Reshaping a nanobody interface with a putative NUDIX hydrolase

The starting design was a nanobody modelled against a putative NUDIX hydrolase, touching it with all three CDR loops and part of the framework. None of these binders was made or assayed; structures and outcomes alike were computed.

Target sequence: MSVKNFVRVIIQNEKGELLVIFEKKWNCWVFPGGKIEPNEAPLEAAKREAFEETNLVIEDLEIVAEKVFSGKNQSCIGYLVKVNRYSGEVKNKELEKIADIKFKQIDYEFAVNRLFYAIEF

Starting nanobody: EVQLQASGGGLVQAGGSLRLSCAASGRTDGINAYAWFRQAPGKEREFVTAIDVSDGKTSYTDSVKGRFTISRDNAKNTVYLEMNSLKPEDTAVYYCATLTLHDDEDDDDFSLENYWGQGTQVTVSS

In silico complex, binder last:
């Protein structure tokens, strides 16, 4: 089967804090994001996932990292998308999957490296 | 699916050293990274360090830089945390974790998951 890829988005407020969501499935904090749908570009997926999960409309997007993740039978590509402009009010729009959403002080360089590891806390 | 066993904790005097081990077993062929976290009494679990399986790149939280070193034995699915110049504030339960890609069931061709081991206690006396 073809590779299915995913995006994670870095949304930073004026205080320099990054938006994170607590996913019930993972029992941990992660950046907003998810799998890229068929015929969907990475930046389109970033816009869709941010709105679906957090109610934010994101614009002026930039892929700042990508990494191949390897499994037993297949690989996937993760894209980390920096958001330079957003609007709207944060709302949890996926209550069955997301337990909490908040802005948290996380170092940007550390956050970029965390795409390739678990995002916690 | 993946099982992680952390060991090597104990009681040590300030300024001392310890080496932790984390052995992965079970379905290990999707492990993309190993990490160490710690949780002190009354505090939230915090990131300590990680190592990428593909390129060996490491990262450290600021409070342990220069004192702690993560390393990996590729042949044994084992990671180590070498802790030097230990301080009382390093006292915590240390957990190892993996970032693992599963190409398992169903309508998902894959999932990226965190697996957590049981912790090992590190106590640094002053």

Numbering is sequential along each chain. In the binder's CDR3, L101 and D103 lay along target residues F69 to C76, F110 lay against target K4, N5, K35 and C76, and L112 touched target F6 and F69. Binder A33, A50, D52 and L99 surrounded target Y117. Salt bridges joined binder D52 to target K67 and binder R45 to target E120.

1. S54K + L101I + D109Y ranked lower than the start. In CDR2, K54 hydrogen-bonded to target S70 instead of K67. In CDR3, isoleucine lost leucine's reach to target S70 and C76, and Y109 lost a backbone hydrogen bond to target Q74. Any of these could have mattered.

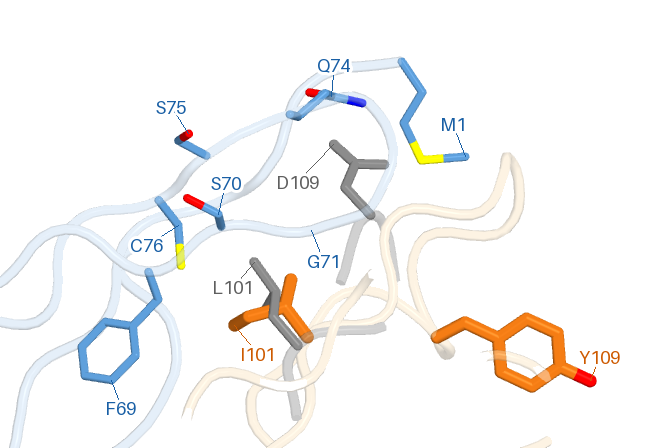
L101I and D109Y near target F69 to G71 and Q74 to C76, with old side chains gray, new ones orange and target residues blue. Only one of the repeated predictions is pictured each time, with dashes for its possible hydrogen bonds; the discussion ignores those that don't recur across predictions.

2. R27V + G30P left predicted affinity about level, so the start remained the running best. In CDR1, position 27 stayed off the target. Proline settled against target S70, G71 and K72, but binder D29 let go of K72, perhaps an even trade.

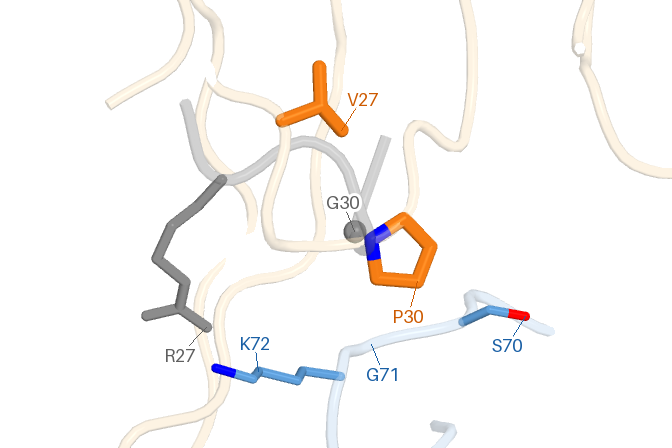
G30P and R27V with target S70, G71 and K72.

3. L101F + F110W outperformed the start in silico and became the running best. Phenylalanine kept leucine's contacts and added target Q74 and S75. Tryptophan gained target V3 and F6, left N5, and hydrogen-bonded to the K4 backbone. The larger CDR3 side chains plausibly covered more surface, though neither swap was tried alone.

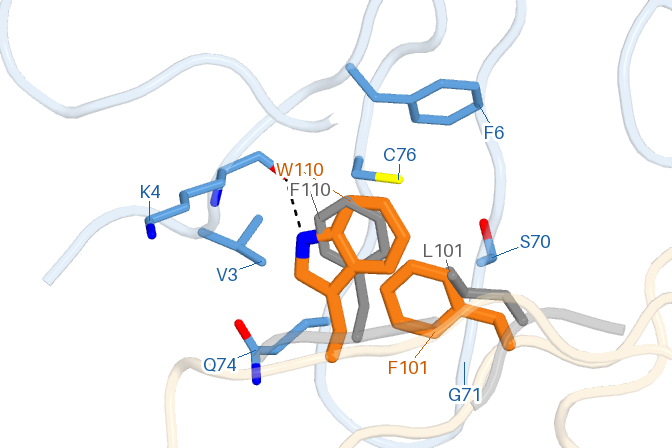
F110W and L101F among target V3, K4, F6, S70, G71, Q74 and C76.

4. D103L + E105K ranked about even with the running best and was not kept. Leucine touched only target Q74, giving up aspartate's hydrogen bonds to the backbone of K72, N73 and Q74, while binder K105 found no lasting partner. Contacts gained elsewhere, with target I119 and W26, may have compensated.

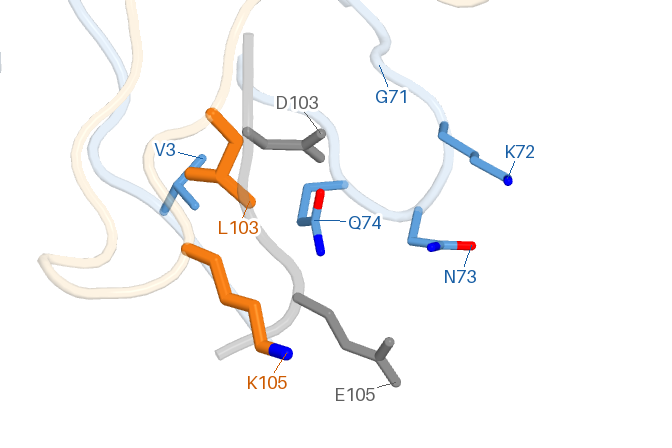
D103L and E105K beside target G71 to Q74.

5. A35M made no appreciable difference to predicted affinity and was set aside. The longer CDR1 side chain reached target Y117, as did binder A50, but extra contact with that ring brought no evident benefit.

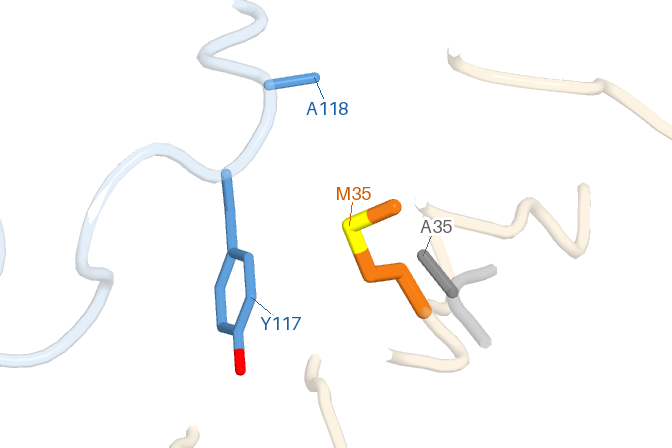
A35M beside target Y117 and A118.

6. With G30A + N32P + D108T, predicted affinity fell sharply. The variant could not be placed reliably on the target. Binder G30 and D108 had only grazed it, whereas N32 had touched target F69 and hydrogen-bonded to the S70 backbone. Proline cannot donate such a bond and may have distorted CDR1, although its effect was not isolated.

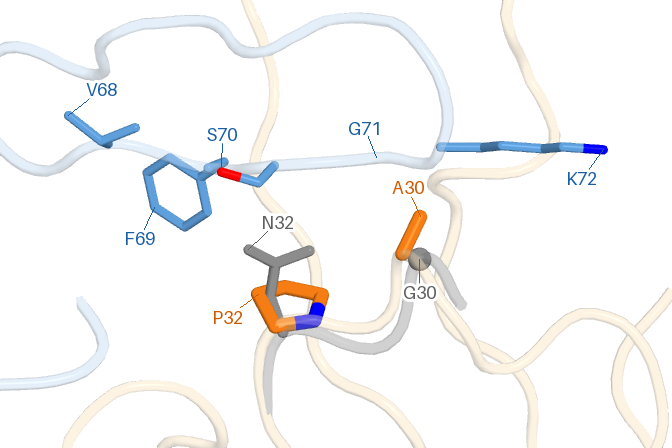
N32P and G30A laid onto the earlier design's pose, near target V68 to K72.

7. N114M increased predicted affinity and was carried forward. This CDR3 asparagine had merely brushed target W26, C28 and A118; methionine rested against W26 and C28. Its flexible, nonpolar chain probably suited the indole ring and cysteine better than an amide did. Contacts also shifted elsewhere, with binder L99 reaching target W26 and binder E44 pairing with target K102.

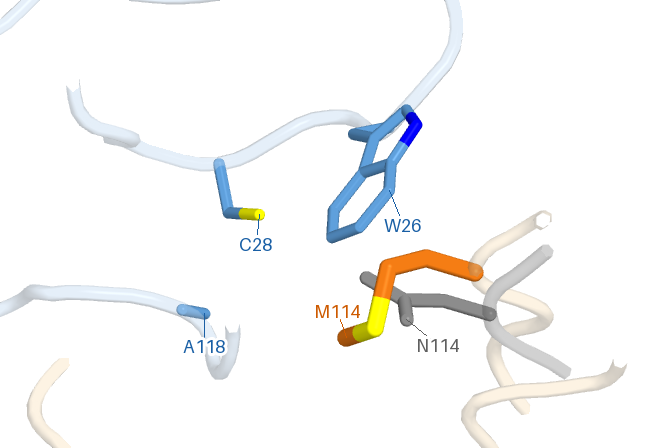
N114M beside target W26, C28 and A118.

8. T100V + D107S roughly tied with the new running best and was dropped. Position 100 in CDR3 stayed off the target. Serine lost aspartate's hydrogen bond to target S2 and salt bridge to K4, suggesting that these were dispensable.

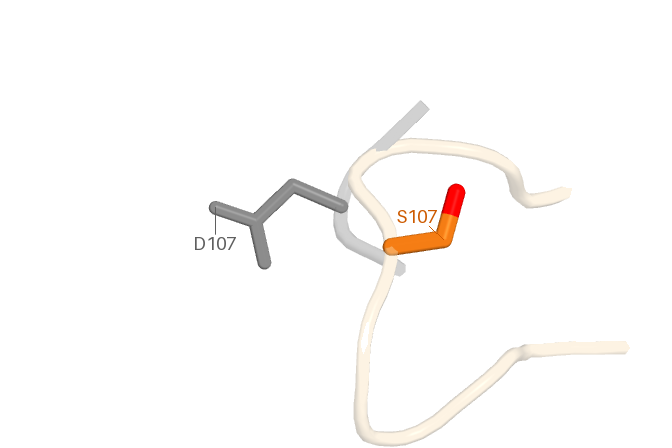
D107S with the old binder laid onto the new pose and no target residue close enough to draw.

9. L99S + F101H + D107T came out far behind in the prediction. No dependable binding mode emerged. Binder L99 had touched target W26, F69 and Y117, and binder F101 had covered target S70, G71, S75 and C76. Making both more polar probably undermined that packing.

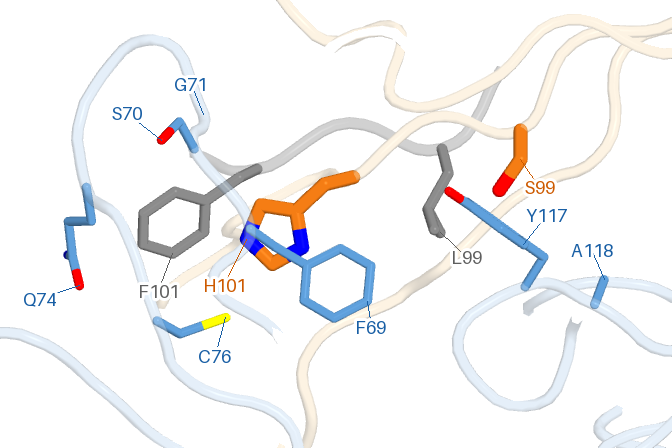
F101H and L99S with target F69, S70, G71, C76 and Y117.

10. Predicted affinity decreased steeply with S54Y + F101N + D103E. Tyrosine made no lasting contact. Asparagine hydrogen-bonded to the target F69 backbone but abandoned S75 and C76, and glutamate lost the bond to the target K72 backbone. New polar bonds apparently could not replace the lost fit along this loop.

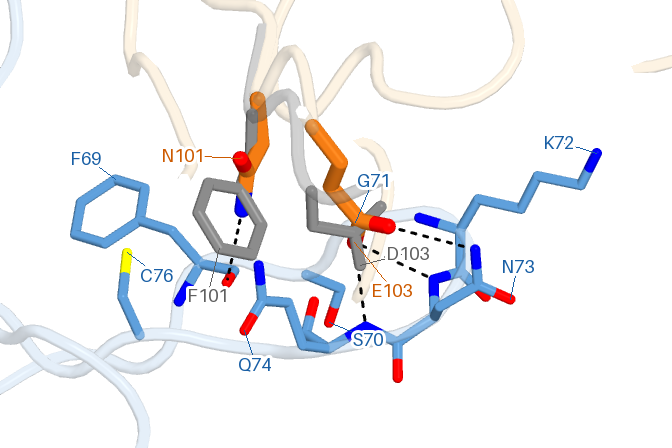
D103E and F101N along target F69 to Q74 and C76.

11. D107P + W110Q left the ranking essentially unchanged and was not adopted. Proline stayed against target S2 and K4 without the salt bridge. Glutamine lost tryptophan's packing with target F6 and C76 but hydrogen-bonded to the S2 and K4 backbone. Here polar contacts seemed able to stand in for a ring.

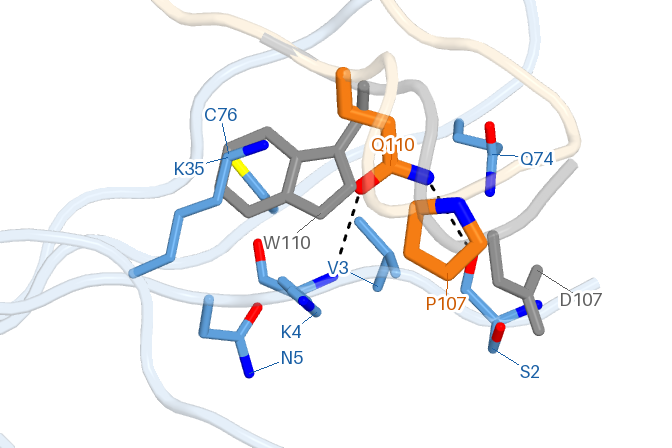
W110Q and D107P near target S2 to N5, K35 and C76.

12. F101Q + E113Q underperformed in silico. Binder Q101 bonded to the target K72 backbone but lost S70, S75 and C76, and binder D103 released target Q74. Further along CDR3, Q113 still touched target K25 but lacked the charge for a salt bridge. Either swap could have been responsible.

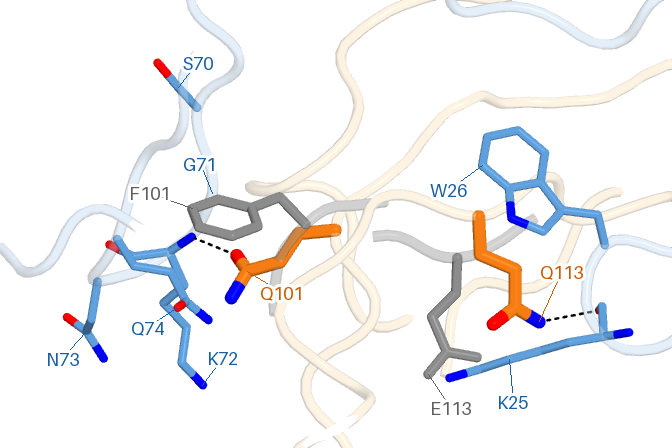
F101Q and E113Q with target K25, W26 and S70 to Q74.

13. D52L + F101I ranked lower than the running best. In CDR2, leucine still touched target K67 but could form neither the salt bridge to it nor the hydrogen bond to target Y117. Isoleucine, branched close to the backbone, fell short of target C76, as in round 1.

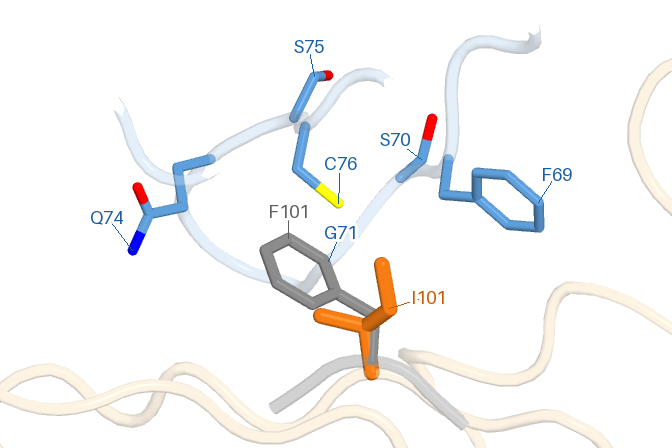
F101I beside target F69 to G71 and Q74 to C76.

14. S111P + L112R + M114N caused a large fall in predicted affinity. The modelled complex was too uncertain to read contacts from. The swaps reversed round 7, put a charge where leucine had met target F6, W26 and F69, and constrained CDR3 with proline; each may have contributed.

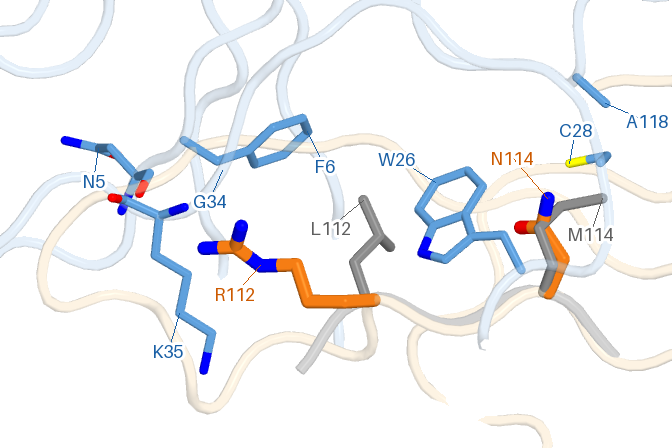
L112R and M114N laid onto the earlier design's pose, near target F6, W26, C28 and K35.

15. L112G alone decreased predicted affinity. Glycine only grazed target W26 and lost F6 and F69, while binder F101 and W110 also shed contacts. The leucine therefore seemed both to fill an aromatic patch and to steady CDR3.

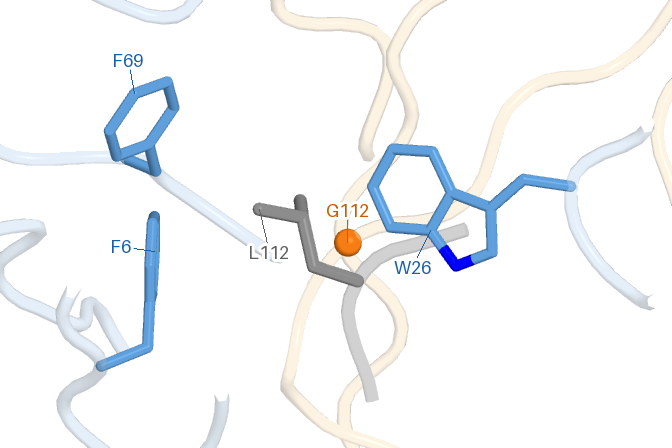
L112G with target F6, W26 and F69.

16. G30N + S54D + L112F came out behind in the prediction. Phenylalanine kept leucine's partners and added target C76, aspartate hydrogen-bonded to target S70, and asparagine stayed clear. These contacts do not explain the decline, though others were lost with target K25, N27 and K72.

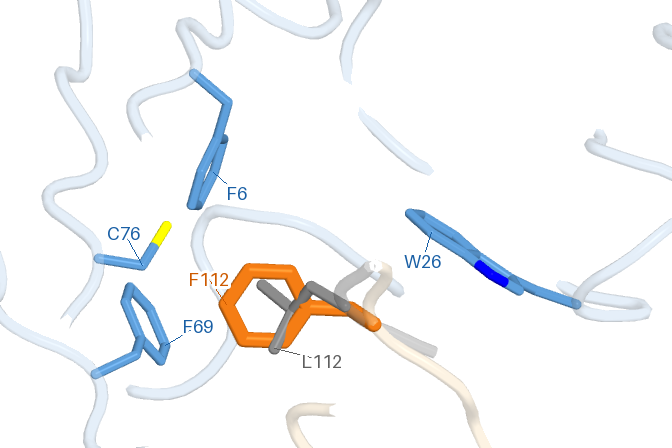
L112F among target F6, W26, F69 and C76.

17. With A35M + T100V + F101M, predicted affinity rose, giving a new running best. Binder M35 reached target Y117, while valine made no lasting contact. Binder M101 kept phenylalanine's partners and added target F69 and Q74, and binder D109 regained a salt bridge to target K35. The level results of rounds 5 and 8 hint that flexible M101 mattered most, but the gain belongs to the combination.

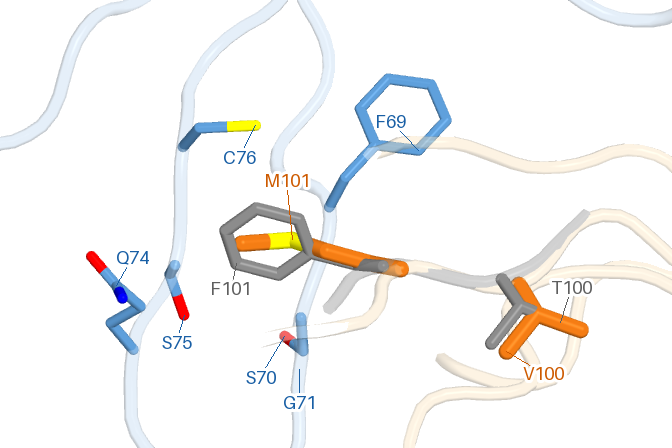
F101M and T100V near target F69 to G71 and Q74 to C76.

The round 17 design was the best overall and ranked far higher than the start in the prediction. It carried A35M + T100V + L101M + F110W + N114M.

Final nanobody: EVQLQASGGGLVQAGGSLRLSCAASGRTDGINAYMWFRQAPGKEREFVTAIDVSDGKTSYTDSVKGRFTISRDNAKNTVYLEMNSLKPEDTAVYYCATLVMHDDEDDDDWSLEMYWGQGTQVTVSS

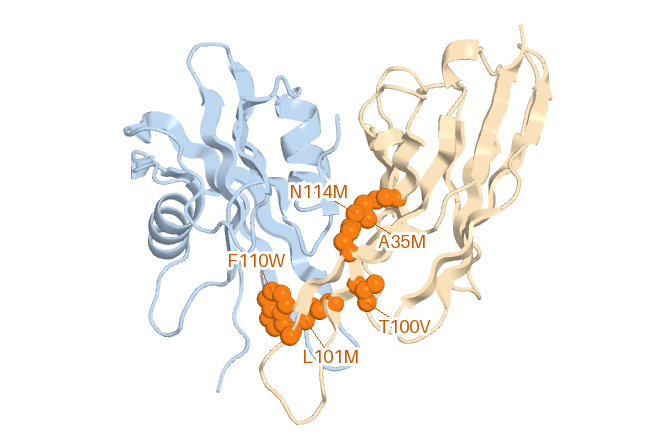
The final complex, with the target pale blue, the binder pale orange and side chains that differ from the start as orange spheres.

Against this target, the predictions favor nonpolar packing from CDR3. Binder position 101 suits methionine or phenylalanine, reaching from target S70 to C76. Position 112 suits leucine against target F6, W26 and F69, and position 114 suits methionine against target W26 and C28; single swaps support these last two preferences. Combined swaps suggest keeping binder L99 among the target's aromatic rings, along with binder N32, D52 and E113 as polar partners for target S70, K67 and K25. Tryptophan serves at binder 110, although glutamine was tolerated alongside P107.

The predictions disfavor glycine at binder 112 and, less directly, polar residues or isoleucine at 101, serine at 99, arginine at 112 and proline at 32. They favor preserving the nonpolar contacts at 101, 112 and 114 over collecting additional hydrogen bonds.